The target is the FAD-binding FR-type domain of the ferric siderophore reductase from Shewanella frigidimarina.

Target sequence: SPTRLTYISDIIEISPYLRRLVLSGEQLANFPADQQGAYVKVLIPQPGETTVNMTLTGPNAAIKRSYTIREFDPVRGQLSLDFVINKHTGPATDWAKLANVGDTVAIAGPGPLKMNRFD

Starting antibody Fv, with heavy (HC) and light (LC) chains each numbered sequentially: VH: QVQLVQSGAEVKKPGASVKVSCKASGYTFTSYLFNWVRQAPGQGLEWMGWIVPKSGHTDYAQKVQGRVTMTADTSTSTAYMDLRSLRSDDTAVYYCARQGLRESERGEIVWGQGTTVTVSS VL: DIVMTQTPLSLSVTPGQPASISCKSSQSYPYKNFRAVLYWYLQKPGQPPQLLIYEASNRASGVPDRFSGSGSGTDFTLKISRVEAEDVGIYYCMQMIRFKQTFGQGTKVEIK

Computed backbone of the complex, before any changes:
């Protein structure tokens, strides 16, 4: 699947443990509809970096983490992803805690649906 | 106090380029997106595109795709619209307008005063 | 692709009387937030546009309550319950679908 460059248009604190990032941008214009339950890979900068290495392999490749698509709004062209935020952290959690409205976020996907959609 | 101040009027010949600036003050420049909208004499409003200064993301109207570049300089809190290969039908007042990125900020929009660009031989 | 059609294109109103402006989109998007992408602007003579209504029905800050917006689907309406002299100008609807903004052609409102 293609890598899409997006930006954060909103950050919503759903609960003390859950933060919603709303991603926007023209590269979401052709994002497929009806992907609730599928996932995207979020490309996380290496610790201490603000930019993502788009090279897919090697020691400096971006950290990739799967996130379930909470919702895609095709009218606004917005993709919502929920990030678990807790005191025990890894690169994605740390990144999500520091993310700001206006930041660039690279994603790949969508990947396979979590639920069985095959008939 | 004025929030968005645009550069002054420009007179250009066909084939030239124009770069209009929009300087913001009194708030965090990178937390907004900036629309560019133009209005030919006696005509309605025509959206040209937008930029998100923090990320550099842009989206352009199809009519001007390929001829327009929108940029932002965060160190000076200034958005720019560069329109190339000018034609006489690009004669218009060019407005910048900033809008909040967040849903709760959708009703908060500020317009610049407009920049008249005249393209004539 | 999207065309926003305003009617009427011109409106002459006696002060104190109501006015109504229609805006129709050439496309419908059956999604729960559809109305949230429709905006109304007023451009007074010699001024830049100013936002009146956002997301179909919400008044922008400082906009008098005589202005109201409504509608859904492809059909939207701006109403002015009592037109005042300061309300003269050109009214535009605008719809943002998949990051693209489309303005209606405008409705000129004048006082008789």
């Amino acid at each position: 699947s293609p890598t899409r460059l997006t930006y954060i248009s909103d950050i919503i604190e759903i609960s003390p443990y859950l933060r919603r990032l709303v991603l926007s941008g023209e590269q979401l214009a052709n994002f497929p509809a009806d992907q609730q339950g599928a996932y995207v890979k979020v490309l996380i900068p290496q610790p201490g970096e603000t930019t993502v290495n788009m090279t897919l392999t090697g020691p400096n490749a971006a950290i990739k983490r799967s996130y379930t698509i909470r919702e895609f709004d095709p009218v606004r062209g917005q993709l919502s992803l929920d990030f678990v935020i807790n005191k025990h952290t890894g690169p994605a959690t740390d990144w999500a805690k520091l993310a700001n409205v206006g930041d660039t976020v690279a994603i790949a996907g969508p990947g396979p649906l979590k639920m069985n959609r095959f008939d | 106090q004025v929030q968005l101040v645009q550069s002054g009027a420009e007179v250009k010949k066909p084939g030239a380029s124009v770069k209009v600036s929009c300087k913001a003050s009194g708030y965090t420049f990178t937390s907004y997106l900036f629309n560019w909208v133009r209005q030919a004499p006696g005509q309605g409003l025509e959206w040209m595109g937008w930029i998100v200064p923090k990320s550099g993301h842009t989206d352009y109207a199809q009519k001007v795709q390929g001829r327009v570049t929108m940029t932002a300089d965060t160190s000076t809190s200034t958005a720019y619209m560069d329109l190339r290969s000018l034609r006489s039908d690009d004669t218009a007042v060019y407005y910048c307008a900033r809008q909040g990125l967040r849903e709760s900020e959708r009703g908060e929009i500020v317009w610049g005063q407009g920049t008249t660009v005249t393209v004539s031989s | 692709d999207i065309v926003m059609t305003q009617t009427p294109l011109s409106l002459s109103v006696t002060p104190g009387q109501p006015a109504s402006i229609s805006c129709k989109s050439s496309q419908s998007y059956p999604y729960k937030n559809f109305r949230a992408v429709l905006y109304w602007y007023l451009q007074k003579p010699g001024q830049p546009p100013q936002l009146l209504i956002y997301e179909a029905s919400n008044r922008a800050s400082g906009v008098p309550d005589r202005f109201s917006g409504s509608g859904s689907g492809t059909d939207f309406t701006l109403k002015i319950s009592r037109v005042e002299a300061e309300d003269v100008g050109i009214y535009y609807c605008m719809q943002m679908i998949r990051f693209k903004q489309t303005f209606g052609q405008g409705t000129k409102v004048e006082i008789k």

All structures, and all judgements of whether an edit strengthens, weakens or maintains binding, are computed rather than measured.

## Candidate 1: LC 31 and 99

Changing LC tyrosine 31 to valine and LC phenylalanine 99 to glutamine gives a far better predicted binder. In CDR-L1, Val31 gives up the tyrosine's hydrogen bond to target Glu71 and its packing against Asp73, Pro74 and Val75. In CDR-L3, Gln99 replaces aromatic packing with a hydrogen bond to the target Gly25 backbone, which may suit an amide better. Neither edit can take sole credit, and both enter the parent sequence on which further candidates are built.

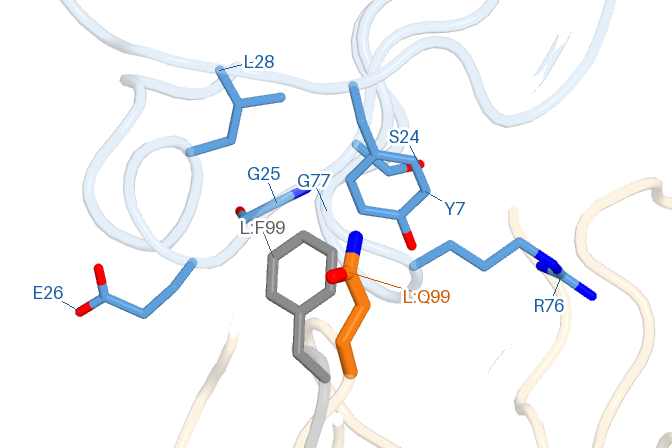
LC phenylalanine 99 (gray) to glutamine (orange), with target residues including Ser24, Gly25 and Gly77 in blue. In every panel, a dashed line is a polar contact in that particular model; the text goes by what most predictions agree on, which may be fewer bonds.

## Candidate 2: LC 37 and 55

With LC valine 37 to tyrosine and LC glutamate 55 to aspartate, the antibody is far less likely to bind, by the model. In the parent sequence, LC Val37 rests against target Val75 and Arg76, and LC Glu55 forms a salt bridge with that arginine. Crowding or the shorter acid's reach could be responsible, but no reliable complex emerges to show which.

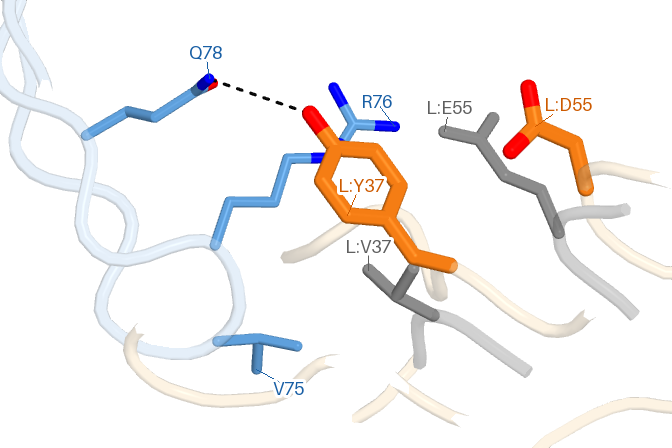
LC valine 37 to tyrosine and glutamate 55 to aspartate, with target Val75, Arg76 and Gln78.

## Candidate 3: LC 31

Returning LC valine 31 to tyrosine probably makes a poorer predicted binder. The ring touches target Ala33 and Pro74, where valine has no stable partner, but does not regain the bond to Glu71. Added contact alone does not appear to help.

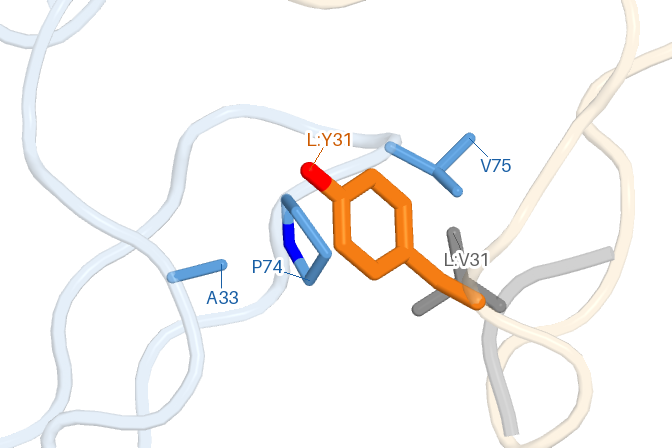
LC valine 31 to tyrosine, with target Ala33, Pro74 and Val75.

## Candidate 4: LC 31 and 34

Pairing LC valine 31 to tyrosine with LC phenylalanine 34 to arginine yields a poorer predicted binder. LC Tyr31 hydrogen-bonds to target Glu71 and the Phe72 backbone. LC Arg34 trades the phenyl ring's broader packing for a salt bridge with target Asp73, but approaches the positively charged Arg76. That repulsion, or the hydrogen bonds lost by HC His57 and Arg102, may outweigh the gains.

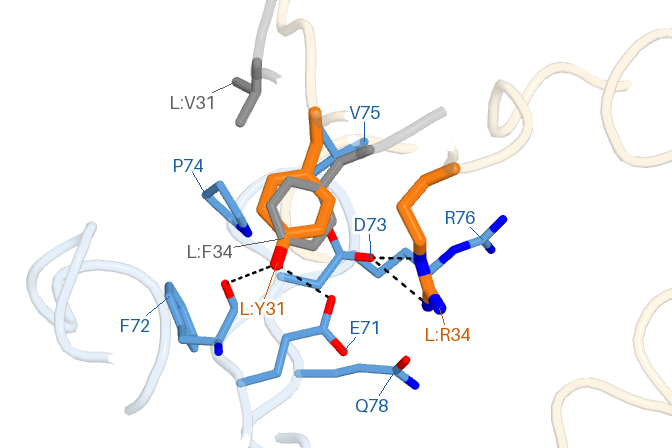
LC valine 31 to tyrosine and phenylalanine 34 to arginine, with target Glu71 through Arg76.

## Candidate 5: HC 101 and LC 55

The model finds binding far less likely after HC leucine 101 to threonine and LC glutamate 55 to tryptophan. The edits shrink a hydrophobic CDR-H3 side chain lying against target Tyr7 and Val101, and remove the acid paired with target Arg76. Either could matter, and the new binding arrangement is too uncertain to interpret.

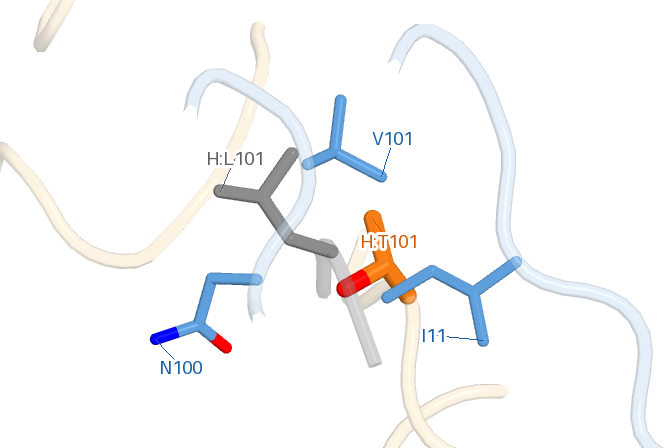
HC leucine 101 to threonine, with the parent overlaid on the new pose and target Ile11, Asn100 and Val101 shown.

## Candidate 6: HC 102

HC arginine 102 to histidine produces a far poorer predicted binder. The arginine forms a salt bridge with target Asp10 and hydrogen bonds with the backbone of Ser9 and Ile11. Histidine, shorter and mostly neutral, presumably cannot hold this strand in the same way, and the model cannot place the antibody reliably.

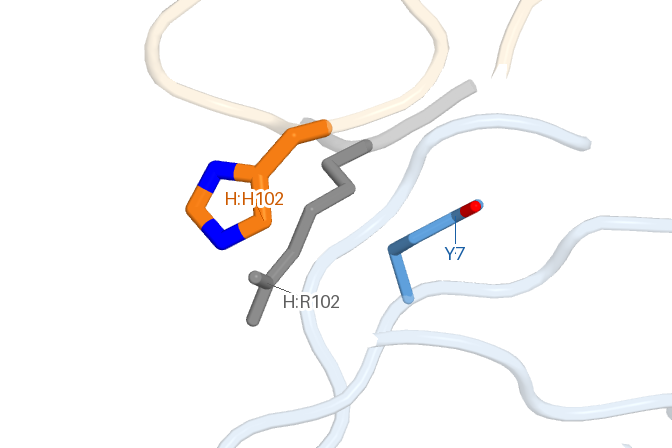
HC arginine 102 to histidine, with the parent overlaid on the new pose and target Tyr7 shown.

## Candidate 7: HC 54 and 57

Changing HC lysine 54 to methionine and HC histidine 57 to valine makes binding far less likely, by the model. In the parent's CDR-H2, Lys54 pairs with target Asp103, while His57 lies along target Leu5 to Tyr7 and hydrogen-bonds to Thr104 and the Thr6 backbone. No dependable complex is predicted, plausibly because nonpolar side chains cannot supply these polar interactions.

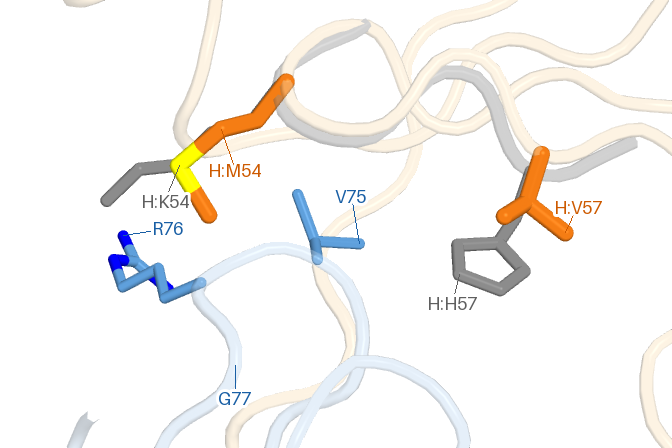
HC lysine 54 to methionine and histidine 57 to valine, with the parent overlaid on the new pose and target Val75, Arg76 and Gly77 shown.

## Candidate 8: HC 59, LC 31 and 34

HC aspartate 59 to asparagine, LC valine 31 to tyrosine and LC phenylalanine 34 to arginine together give a poorer predicted binder. HC Asn59 removes a like-charge pairing with target Glu26, LC Tyr31 meets target Pro74 and Val75, and LC Arg34 bridges to target Glu71. These changes look favorable, but may be offset by losses elsewhere, including HC Leu101's contact with target Tyr7.

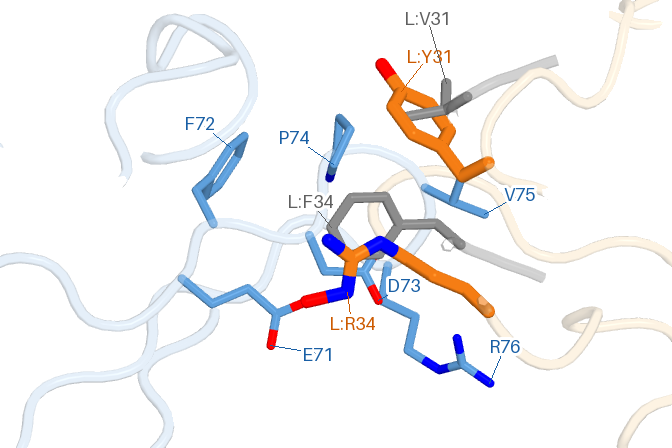
LC valine 31 to tyrosine and phenylalanine 34 to arginine, with target Glu71, Pro74, Val75 and their neighbors.

## Candidate 9: HC 102

With HC arginine 102 to lysine, the antibody is less likely to bind, by the model. Lysine still touches target Asp10 and Val101, but loses the salt bridge and the bonds to Ser9 and Ile11. Together with the histidine result, this suggests that the site needs arginine's long, hydrogen-bonding guanidinium side chain as well as its charge.

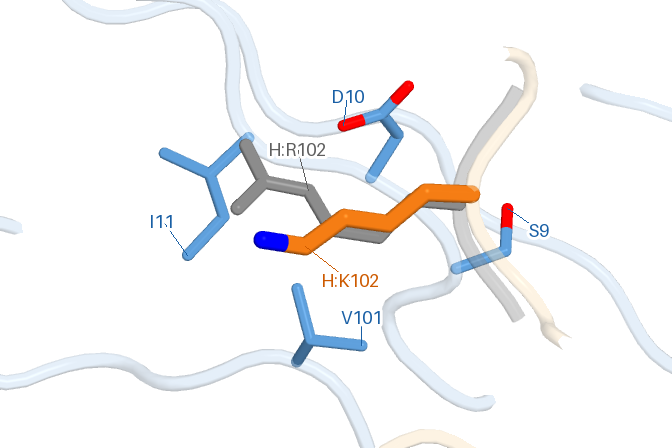
HC arginine 102 to lysine, with target Ser9, Asp10, Ile11 and Val101.

## Candidate 10: HC 33, LC 31 and 34

Combining HC leucine 33 to tyrosine, LC valine 31 to tyrosine and LC phenylalanine 34 to arginine makes a poorer predicted binder. HC Tyr33 hydrogen-bonds to target Tyr7, which leucine only grazes. LC Tyr31 bonds to target Glu71, and LC Arg34 bridges to both Glu71 and Asp73. However, HC Arg102 and Glu103 lose backbone hydrogen bonds to target Ser9 and Asp10, which may matter more.

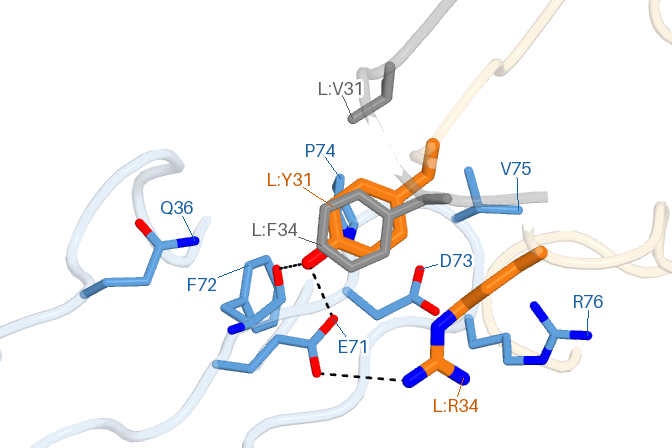
LC valine 31 to tyrosine and phenylalanine 34 to arginine, with target Gln36 and Glu71 through Arg76.

## Candidate 11: HC 59 and 106

HC aspartate 59 to asparagine with HC arginine 106 to tyrosine lowers the modelled likelihood of binding. HC Asn59 stays against target Glu26, and either residue at HC 106 only brushes target Gln78. These contacts explain little, so the cost may lie with HC Arg102, which loses its polar links to target Ser9, Asp10 and Ile11.

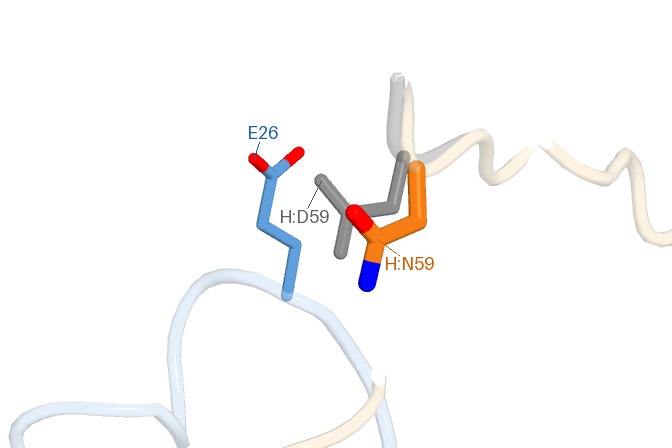
HC aspartate 59 to asparagine, with target Glu26.

## Candidate 12: HC 54 and LC 31

After HC lysine 54 to arginine and LC valine 31 to tyrosine, predicted binding is essentially unchanged, and the parent sequence stays. HC Arg54 preserves the salt bridge to target Asp103 and the bond to the Val101 backbone, suggesting that either basic residue serves. LC Tyr31 again touches target Ala33 and Pro74.

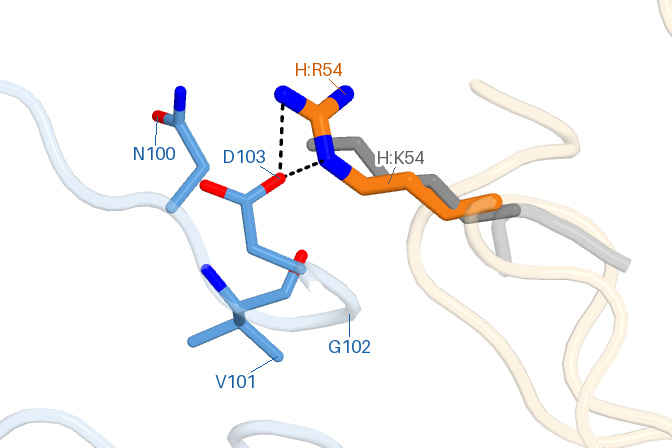
HC lysine 54 to arginine, with target Asn100 through Asp103.

## Candidate 13: LC 99

LC glutamine 99 to tyrosine gives a far poorer predicted binder. A hydrogen bond to target Tyr7 replaces the one to the Gly25 backbone, and HC Arg102 loses its bonds to target Ser9 and Ile11. As with the starting phenylalanine, a rigid aromatic ring seems to fit less well than a flexible amide.

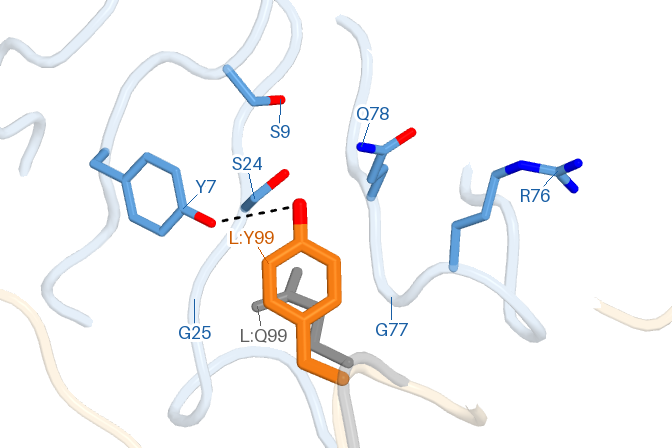
LC glutamine 99 to tyrosine, with target residues including Tyr7, Ser24 and Gly25.

## Candidate 14: LC 35 and 99

With LC arginine 35 to aspartate and LC glutamine 99 to glycine, binding is probably less likely, by the model. LC Asp35 removes a positive charge near target Arg76 but loses the backbone hydrogen bond to it. LC Gly99 loses the bond to target Gly25, and the two effects cannot be separated here.

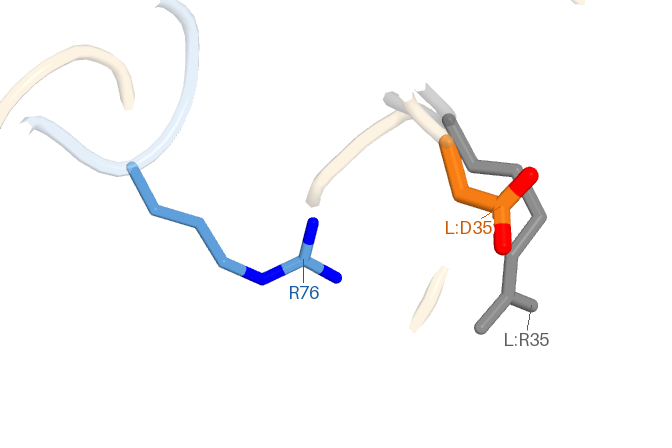
LC arginine 35 to aspartate, with target Arg76.

## Candidate 15: HC 59, LC 31 and 35

HC aspartate 59 to asparagine, LC valine 31 to tyrosine and LC arginine 35 to aspartate give a comparable predicted binder, and none is retained. Like-charge pairings with target Glu26 and Arg76 disappear, and LC Tyr31 meets target Pro74 and Val75. Hydrogen bonds lost at LC 35, LC Arg98 and HC Arg102 may cancel these benefits.

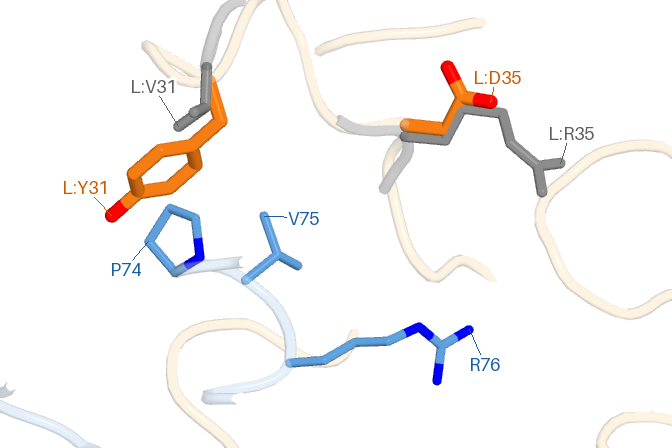
LC valine 31 to tyrosine and arginine 35 to aspartate, with target Pro74, Val75 and Arg76.

## Candidate 16: LC 30, 31 and 34

Combining LC proline 30 to valine, LC valine 31 to tyrosine and LC phenylalanine 34 to arginine makes a better predicted binder, which becomes the parent sequence. LC Tyr31 covers target Glu71, Asp73, Pro74 and Val75 and bonds to the Phe72 backbone, while LC Arg34 bridges to target Asp73.

Only LC Val30 distinguishes this sequence from candidate 4, so it accounts for the reversal in this setting. Because it hardly reaches target Val75, its effect is probably indirect: removing proline's backbone constraint may let CDR-L1 seat its other side chains more comfortably.

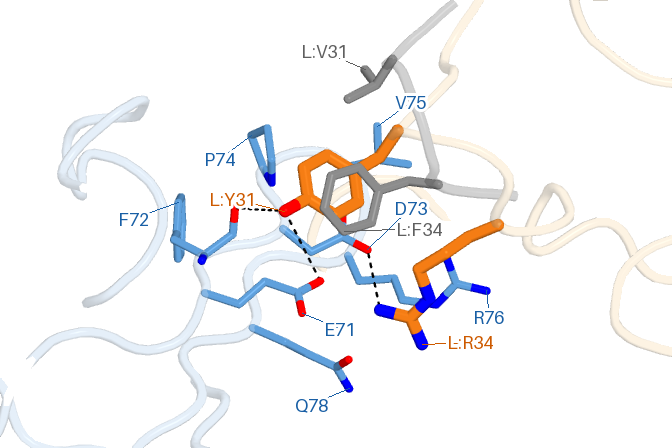
LC valine 31 to tyrosine and phenylalanine 34 to arginine, with the parent overlaid on the new pose and target Glu71 through Arg76 shown.

## Candidate 17: LC 35

LC arginine 35 to aspartate makes binding slightly more likely, by the model, and is retained. Both residues hydrogen-bond through their backbone to target Arg76, so the direct contacts do not explain the gain. Less positive charge beside LC Arg34 and target Arg76 may help, although the aspartate forms no salt bridge with the target.

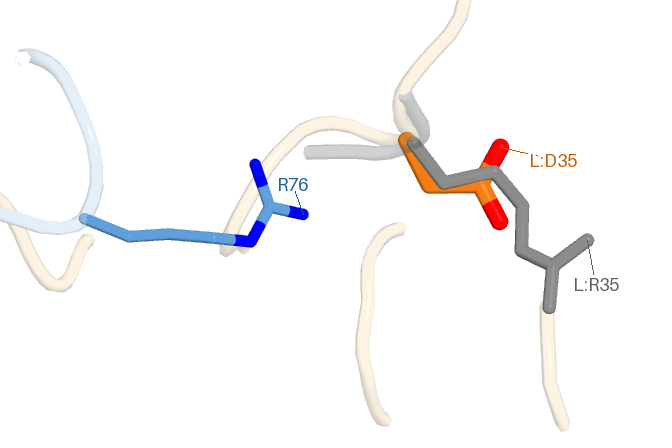
LC arginine 35 to aspartate, shown with target Arg76.

## What the predictions favor

Candidate 17 is the best design overall and a far better predicted binder than the start. It differs by LC Val30, Arg34, Asp35 and Gln99, with LC Tyr31 restored and the heavy chain unchanged.

Final sequence: VH: QVQLVQSGAEVKKPGASVKVSCKASGYTFTSYLFNWVRQAPGQGLEWMGWIVPKSGHTDYAQKVQGRVTMTADTSTSTAYMDLRSLRSDDTAVYYCARQGLRESERGEIVWGQGTTVTVSS VL: DIVMTQTPLSLSVTPGQPASISCKSSQSYVYKNRDAVLYWYLQKPGQPPQLLIYEASNRASGVPDRFSGSGSGTDFTLKISRVEAEDVGIYYCMQMIRQKQTFGQGTKVEIK

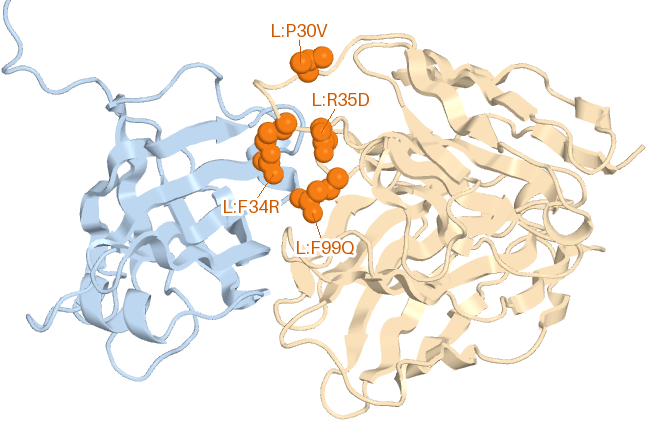
The final complex, with the target in pale blue, the antibody in pale orange and side chains that differ from the start as orange spheres.

On the heavy chain, the predictions favor arginine at 102 against target Asp10 and the adjoining backbone, and a basic residue at 54 opposite target Asp103. HC Trp50, Val52 and Leu101 provide hydrophobic packing around target Tyr7, while HC His57 combines packing with hydrogen bonds to target Thr6 and Thr104.

On the light chain, they favor glutamine at 99, whose amide reaches target Tyr7 and the Gly25 backbone. The target stretch from Glu71 to Arg76 suits LC Tyr31 and Arg34, but that pair improves predicted binding only when valine replaces LC Pro30. Aspartate at LC 35 then adds a small benefit.

The predictions disfavor histidine or lysine at HC 102 and, most clearly for tyrosine, an aromatic residue at LC 99. Paired edits also caution against making HC 54 and 57 nonpolar, or disturbing LC Val37 and Glu55 near target Arg76. New contacts are best weighed against what they displace, especially the hold of CDR-H3 on target Ser9 to Ile11.